The starting design is an antibody Fv modelled against a response regulator transcription factor from Acinetobacter, possibly a single domain of it. All three heavy-chain CDRs, together with CDR-L1 and CDR-L3, sit on a patch of target helices and the loop between them.

Target sequence: MIGSSGLEALSKREIQILEKLSRGCTDAEISESIFLSINTVKWHLRKIYNKLQVRSRMEAMNEAKKQGLIE

Starting design: VH: QVQLVQSGAEVKKPGASVKVSCKGSGYTFTNNNMHWVRQAPGQRLEWIGEINPRSANTKYNQKFKGRVTLTVDISASTAYMELSSLRSEDTAVYYCARLLWDNGAPFLDIWGQGTLVTVSS VL: DVVMTQSPLSLPVTPGEPASISCRSSQSLLGDNDVSYLNWYLQKPGQSPQLLIYGASNRDSGVPDRFSGSGSGTDFTLKISRVEAEDVGVYYCMQNAQTPITFGQGTKVEIK

Computed backbone of the complex, before any changes:
Amino acid sequence: MIGSSGLEALSKREIQILEKLSRGCTDAEISESIFLSINTVKWHLRKIYNKLQVRSRMEAMNEAKKQGLIE
Amino acid sequence: QVQLVQSGAEVKKPGASVKVSCKGSGYTFTNNNMHWVRQAPGQRLEWIGEINPRSANTKYNQKFKGRVTLTVDISASTAYMELSSLRSEDTAVYYCARLLWDNGAPFLDIWGQGTLVTVSS
Amino acid sequence: DVVMTQSPLSLPVTPGEPASISCRSSQSLLGDNDVSYLNWYLQKPGQSPQLLIYGASNRDSGVPDRFSGSGSGTDFTLKISRVEAEDVGVYYCMQNAQTPITFGQGTKVEIK
Repeated sequence: MIGSSGLEALSKREIQILEKLSRGCTDAEISESIFLSINTVKWHLRKIYNKLQVRSRMEAMNEAKKQGLIE
Repeated sequence: QVQLVQSGAEVKKPGASVKVSCKGSGYTFTNNNMHWVRQAPGQRLEWIGEINPRSANTKYNQKFKGRVTLTVDISASTAYMELSSLRSEDTAVYYCARLLWDNGAPFLDIWGQGTLVTVSS
Repeated sequence: DVVMTQSPLSLPVTPGEPASISCRSSQSLLGDNDVSYLNWYLQKPGQSPQLLIYGASNRDSGVPDRFSGSGSGTDFTLKISRVEAEDVGVYYCMQNAQTPITFGQGTKVEIK
């Protein structure tokens, strides 16, 4: 797989969080909907941002759309 | 060992273009965004832009408004920065730098050796 | 754009003495993941910048423990507990919280 060799793929949980971000959910709304603490949601965001090489939720949504990971 | 090796110094006339290369080695080139930063004599560091080598997504400093183009050649593990319509104030050392993440923070951990671009009439 | 302001801009030191450099940002550098995106670099004469501190307070691998960073939000400090001759150069803070990425003016540390 070109471009993804040596790249850590997003986990199912990370895709789930990205999908909720794309629907405009806040960290608190994500926390409630998938039964994670807000601190755990932020921990997942740190991993998502690293894997996508972005620094914010807006950048994450844009990069994920560009890569075809979300609509 | 991780290295970024840049192309050699360039002398250009105003209105010309320059293309600086940055070859990465010792890591998987597509894992990390490449950033470009310049430093004019006696001035602070100035960010030019970044490129994600997986998506080719770019972000540019608006100061350069369409004069800069960032590209990658994945098969060569090489990033390029092209700056057009050169002016004397574009005289600077141009650096590439790799973005890394650790402990939830982003930073430029490895820098190329720099490429002096001199624009003179 | 986020304006980064360093002080002092010139810092002559005697080897063995402490040094302290302040960096202030015009906007909070706290990411939406609760991490401050503030980095410190040293540029030695004739060299590329080298990373010292990332995420406000984490030392990069191989950086001596005489270097420490502190602060959050908009106010940050780099401290050198005992300056050595090899520490001369220009120190920059850098924010990576939003584009364009911006640097402070630099603090020139030199032996007096």

Numbering runs sequentially along each chain. Antibody residues are marked heavy or light, and all others belong to the target. Every structure here is predicted, and every binding outcome is computed from those modelled interfaces rather than measured. Each design makes one substitution in the baseline, the best design up to that point.

## Design 1: heavy Asn31

Q: Heavy Asn31 in CDR-H1 only grazes target Ser5, Gly6, Leu7 and Gln53. What does changing it to Lys do?

A: Predicted affinity is about the same, and the baseline stays. The lysine retains just a faint contact with Gln53, so its charge probably finds little to act on.

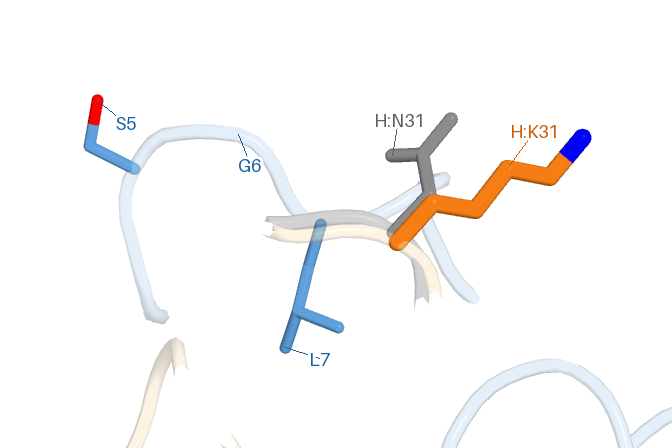
Heavy Asn31 to Lys near target Ser5, Gly6 and Leu7, with the old side chain gray, the new one orange and target residues blue. Throughout, dashed lines are the polar contacts of just the one model drawn; the text counts only contacts that most of the models share.

## Design 2: light Asn96

Q: Light Asn96 in CDR-L3 hydrogen-bonds to target Arg55. How does Gln fare in its place?

A: The substitution is predicted to be severely damaging and is dropped. The complex cannot be modelled with confidence, so the new contacts are unknown. One extra methylene may push the amide out of position for Arg55.

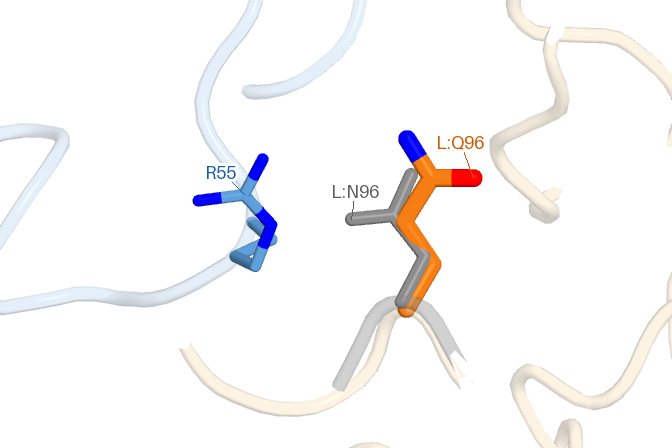
Light Asn96 to Gln, overlaid on the baseline pose beside target Arg55.

## Design 3: heavy Asn33

Q: Heavy Asn33 in CDR-H1 rests against target Gln53, with hydrogen bonds involving the backbone of each residue. What if it becomes Ser?

A: This is expected to reduce affinity, so Asn remains. No reliable binding geometry emerges, but serine may be too short to reach the target backbone as the amide does.

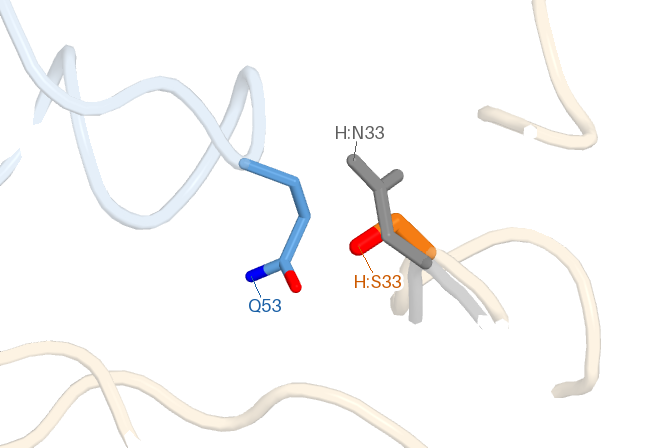
Heavy Asn33 to Ser beside target Gln53.

## Design 4: heavy Thr30

Q: Heavy Thr30 in CDR-H1 has no consistent contact with the target. What follows from heavy Thr30 to Ser?

A: The predicted effect is neutral, leaving the baseline as it is. Serine also stays out of the interface, which likely explains why the missing methyl group matters little.

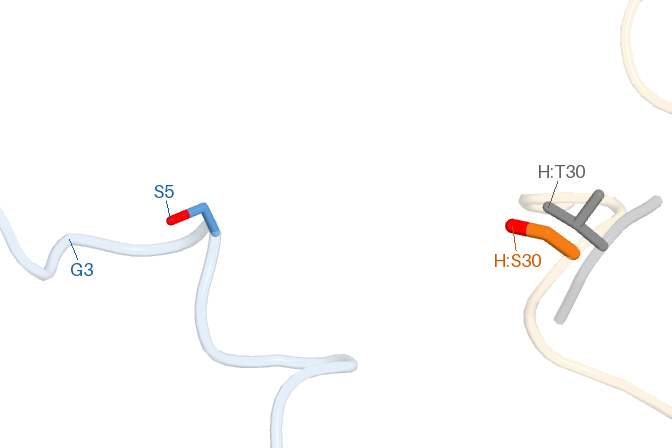
Heavy Thr30 to Ser, shown with target Gly3 and Ser5.

## Design 5: heavy Asn52

Q: In CDR-H2, heavy Asn52 hydrogen-bonds to target Glu63 and the backbone of Leu52. How does Thr compare?

A: Its predicted effect is negative, and it is not kept. The placement of the antibody becomes uncertain. A short, branched side chain with one hydroxyl plausibly cannot span both partners.

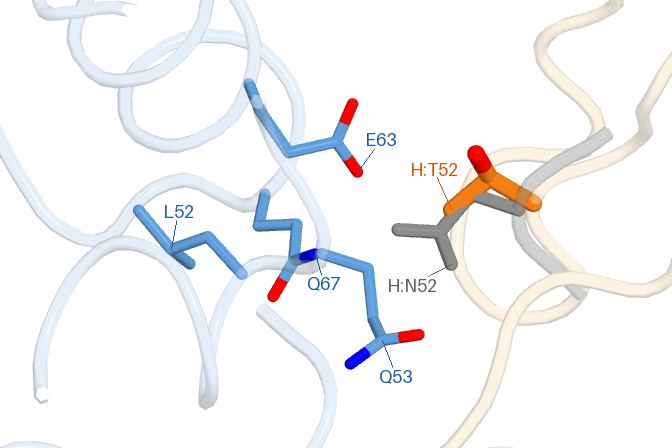
Heavy Asn52 to Thr among target Leu52, Gln53, Glu63 and Gln67.

## Design 6: heavy Asn57

Q: Heavy Asn57, also in CDR-H2, hydrogen-bonds to target Glu63 and leans on Lys66. What does Thr do here?

A: Heavy Asn57 to Thr is expected to enhance affinity and enters the baseline. Threonine hydrogen-bonds to both Glu63 and Lys66. A hydroxyl can donate to a carboxylate while accepting from an amine, which probably suits this pair of opposite charges.

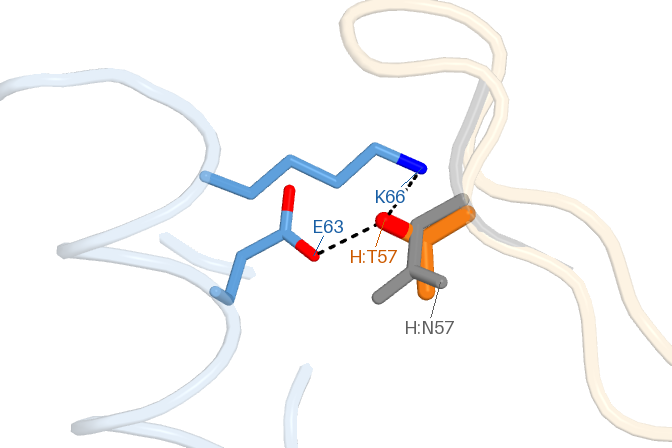
Heavy Asn57 to Thr with target Glu63 and Lys66.

## Design 7: heavy Trp101

Q: Heavy Trp101 in CDR-H3 lies against target Tyr49, Asn50, Val54 and Arg55. What happens with Phe?

A: Phe is predicted to be advantageous and is carried forward. Its ring keeps Tyr49 and Asn50 and meets Gln53 in place of Val54 and Arg55, while light Asn96 loses a backbone hydrogen bond to Arg55. The smaller ring may settle more easily where the target helix ends, though the contacts alone do not establish this.

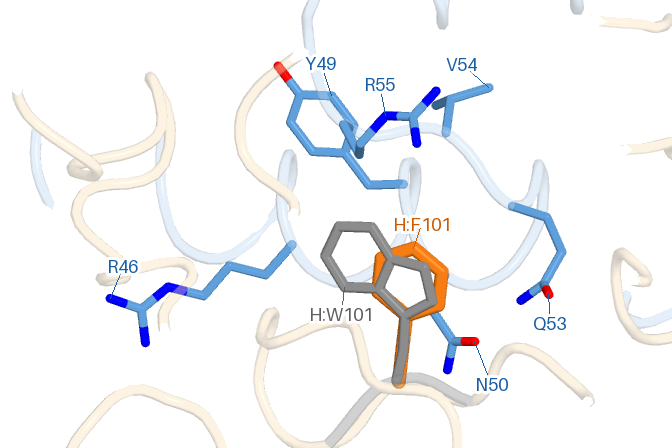
Heavy Trp101 to Phe amid target Tyr49, Asn50, Gln53, Val54 and Arg55.

## Design 8: light Asp32

Q: Light Asp32 in CDR-L1 touches target Tyr49, Ser56 and Arg57. It hydrogen-bonds to Tyr49, to the Arg57 backbone and, through its own backbone, to Lys42. What comes of light Asp32 to Gln?

A: It is expected to reduce affinity sharply, and Asp stays. Glutamine holds on to Tyr49 and Arg57 but loses Lys42 and Ser56. Light Asn33 also comes away from Tyr49, and light Tyr37 loses its hydrogen bond to the Arg55 backbone. The longer, neutral side chain seems to unsettle the loop on this basic surface.

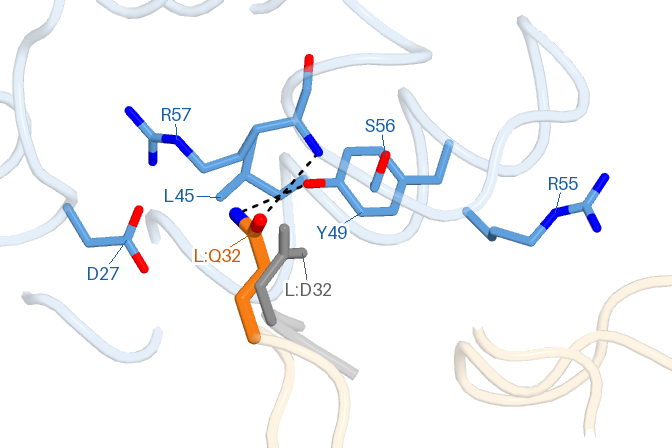
Light Asp32 to Gln near target Tyr49, Arg55, Ser56 and Arg57.

## Design 9: heavy Lys59

Q: Heavy Lys59 in CDR-H2 lies along target Glu59 and forms a salt bridge with it, close to the positive Arg55. How does Tyr perform?

A: Tyr is predicted to be tolerated, with no gain to alter the baseline. It still touches Glu59, but the salt bridge and the like-charge pairing both disappear, perhaps cancelling each other.

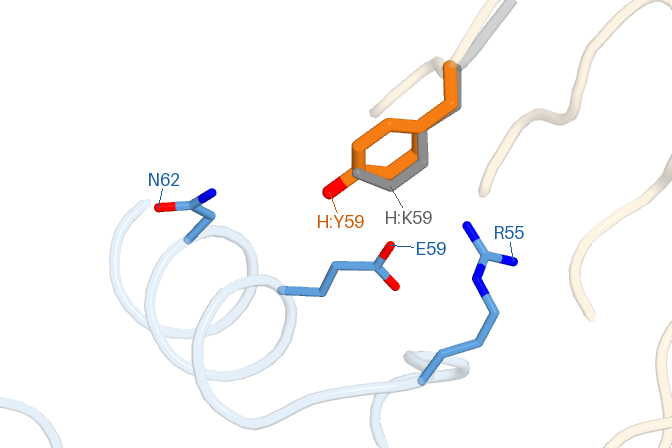
Heavy Lys59 to Tyr with target Arg55, Glu59 and Asn62.

## Design 10: heavy Asn33

Q: Heavy Asn33 still meets target Gln53 through packing and hydrogen bonds. What if it becomes Tyr?

A: The predicted effect is strongly negative, so the design is set aside. Tyrosine hardly reaches Gln53, and heavy Asn52, heavy Ser55 and heavy Thr57 all lose their hydrogen bonds to Glu63. New contacts form from heavy Asn31 to Gln53, heavy Phe101 to Arg55 and heavy Gly104 to Asn50, apparently without compensating. The bulky ring probably shifts the antibody on the target.

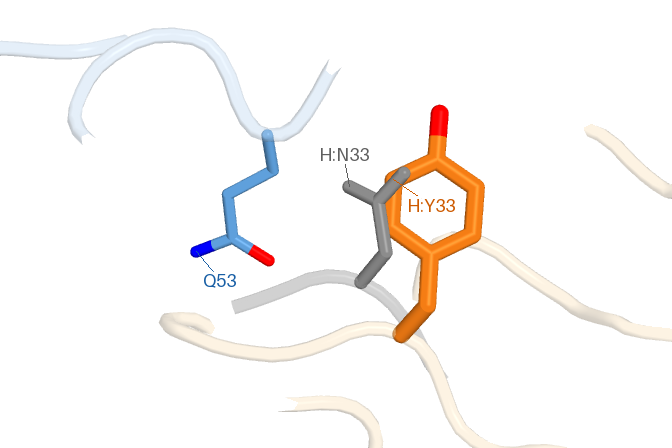
Heavy Asn33 to Tyr beside target Gln53.

## Design 11: heavy His35

Q: Heavy His35 in CDR-H1 makes only glancing contact with target Arg55. What does Met change?

A: Expected affinity holds level, and His is retained. Methionine is just as marginal to Arg55. Light Asn96 regains its backbone hydrogen bond to Arg55, while packing is lost between heavy Lys59 and Glu59 and between heavy Phe101 and Tyr49, possibly an even trade.

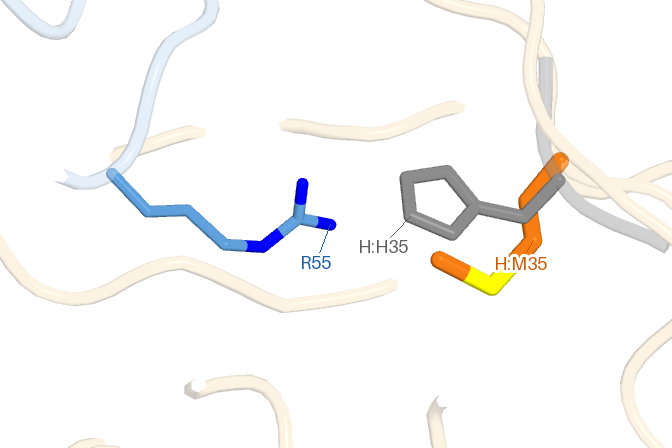
Heavy His35 to Met near target Arg55.

## Design 12: light Asn33

Q: Light Asn33 in CDR-L1 sits against target Arg46 and Tyr49, and its backbone hydrogen-bonds to Arg46. What is the effect of Thr?

A: The predicted effect is positive, making this the new baseline. Threonine preserves those contacts and also reaches Leu45. Its methyl group likely suits the nonpolar surface offered by Leu45 and the Tyr49 ring.

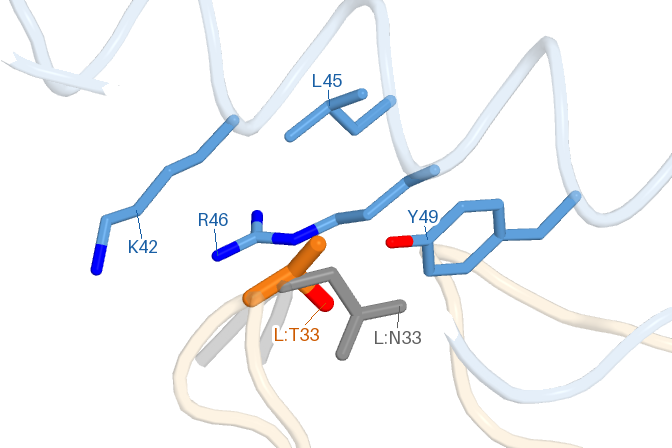
Light Asn33 to Thr with target Lys42, Leu45, Arg46 and Tyr49.

## Design 13: heavy Thr30

Q: In this baseline, heavy Thr30 just brushes target Ser5. How does Pro fare?

A: Proline is predicted to be tolerated but is not adopted. It makes no lasting target contact, suggesting, as serine did, that this position is peripheral.

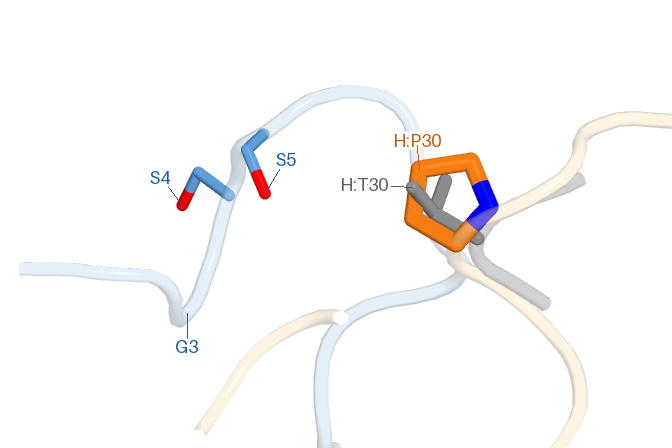
Heavy Thr30 to Pro, shown with target Gly3, Ser4 and Ser5.

## Design 14: light Asp34

Q: Light Asp34 in CDR-L1 rests on target Lys42 and forms a salt bridge with it. What about light Asp34 to Glu?

A: Little change in affinity is expected, and the baseline stands. Glutamate touches Lys42 without the salt bridge. That pairing may contribute little, as is common for charges exposed to water.

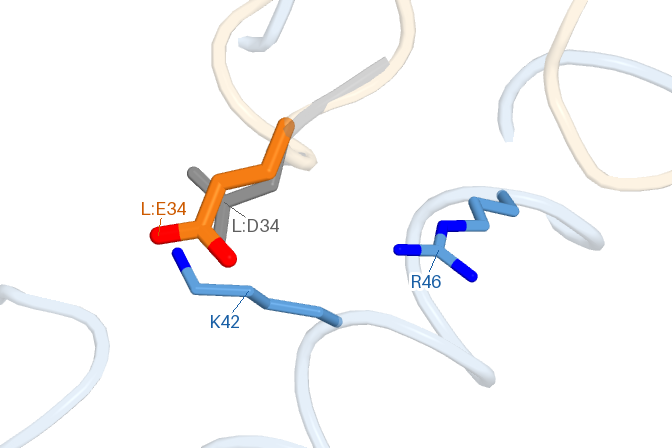
Light Asp34 to Glu near target Lys42 and Arg46.

## Design 15: heavy Arg54

Q: Heavy Arg54 in CDR-H2 skims target Ser4, Leu7, Lys51 and Gln67. What happens when Gln replaces it?

A: The predicted effect is negligible, so Arg stays. Glutamine makes similarly faint contacts with Ile2 through Ser5 and with Gln67. Neither side chain appears to grip the target's N-terminal stretch.

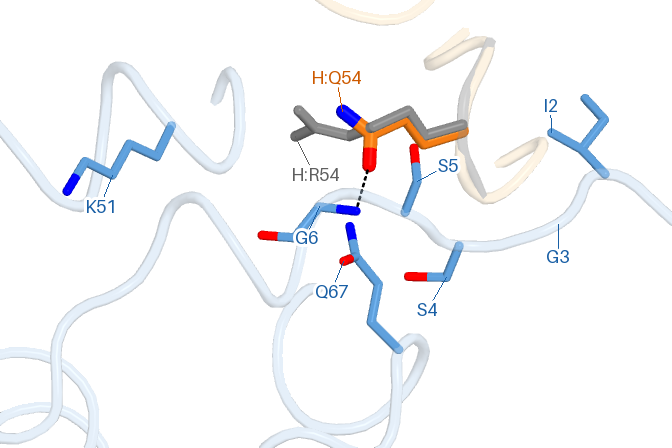
Heavy Arg54 to Gln with target Ile2 through Gly6, Lys51 and Gln67.

## Design 16: heavy Glu50

Q: Heavy Glu50 in CDR-H2 forms a salt bridge with target Arg55. How does Asp compare?

A: The substitution is predicted to be tolerated, without displacing the baseline. The shorter acid has no stable target contact, and heavy Lys59 loses its salt bridge to Glu59 too. The contacts do not explain why these losses cost so little.

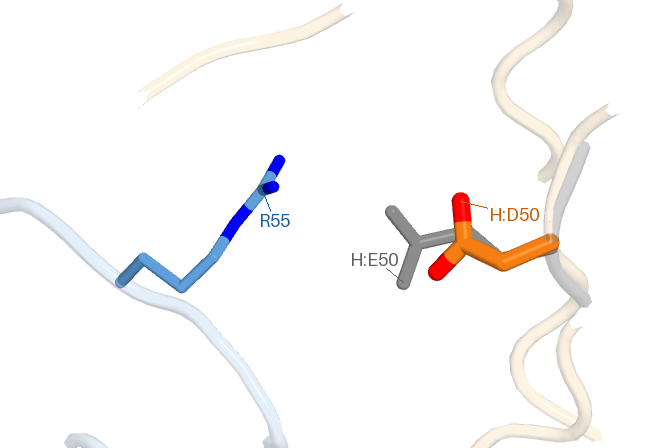
Heavy Glu50 to Asp with target Arg55.

## The resulting design

The best design combines heavy Asn57 to Thr, heavy Trp101 to Phe and light Asn33 to Thr. Together they are expected to enhance affinity greatly over the start, and the interface is modelled with confidence.

Final sequence: VH: QVQLVQSGAEVKKPGASVKVSCKGSGYTFTNNNMHWVRQAPGQRLEWIGEINPRSATTKYNQKFKGRVTLTVDISASTAYMELSSLRSEDTAVYYCARLLFDNGAPFLDIWGQGTLVTVSS VL: DVVMTQSPLSLPVTPGEPASISCRSSQSLLGDTDVSYLNWYLQKPGQSPQLLIYGASNRDSGVPDRFSGSGSGTDFTLKISRVEAEDVGVYYCMQNAQTPITFGQGTKVEIK

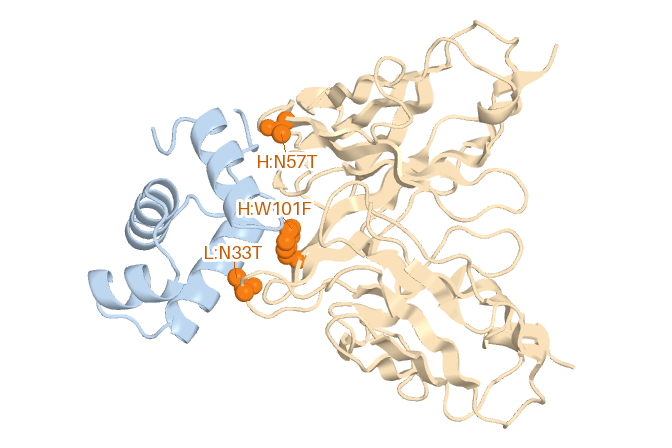
The whole final complex, with the target pale blue, the antibody pale orange and the side chains that differ from the start as orange spheres.

## What this target wants

The predictions favor compact side chains fitted closely to the target. Threonine suits heavy 57, between Glu63 and Lys66, and light 33, against Leu45, Arg46 and Tyr49. At heavy 101 they prefer Phe to Trp, and in the final model its ring meets Tyr49, Asn50, Gln53 and Val54.

They also favor keeping the short polar residues that appear to anchor the interface: heavy Asn33 at Gln53, light Asn96 at Arg55 and light Asp32 at Tyr49 and Arg57. Heavy Asn52 is preferred to Thr, although its starting hydrogen bonds are not evident in the final model.

The main thing to avoid is enlarging those anchors, since Tyr at heavy 33 and Gln at light 32 or light 96 bring the largest predicted losses. Shrinking heavy 33 to Ser is also disfavored. The substitutions tried at heavy 30, 31, 35 and 54 make little predicted difference, as do those that remove salt bridges at heavy 50, heavy 59 and light 34. On this charged surface, the predictions seem to reward shape and hydrogen-bond geometry more than charge pairing.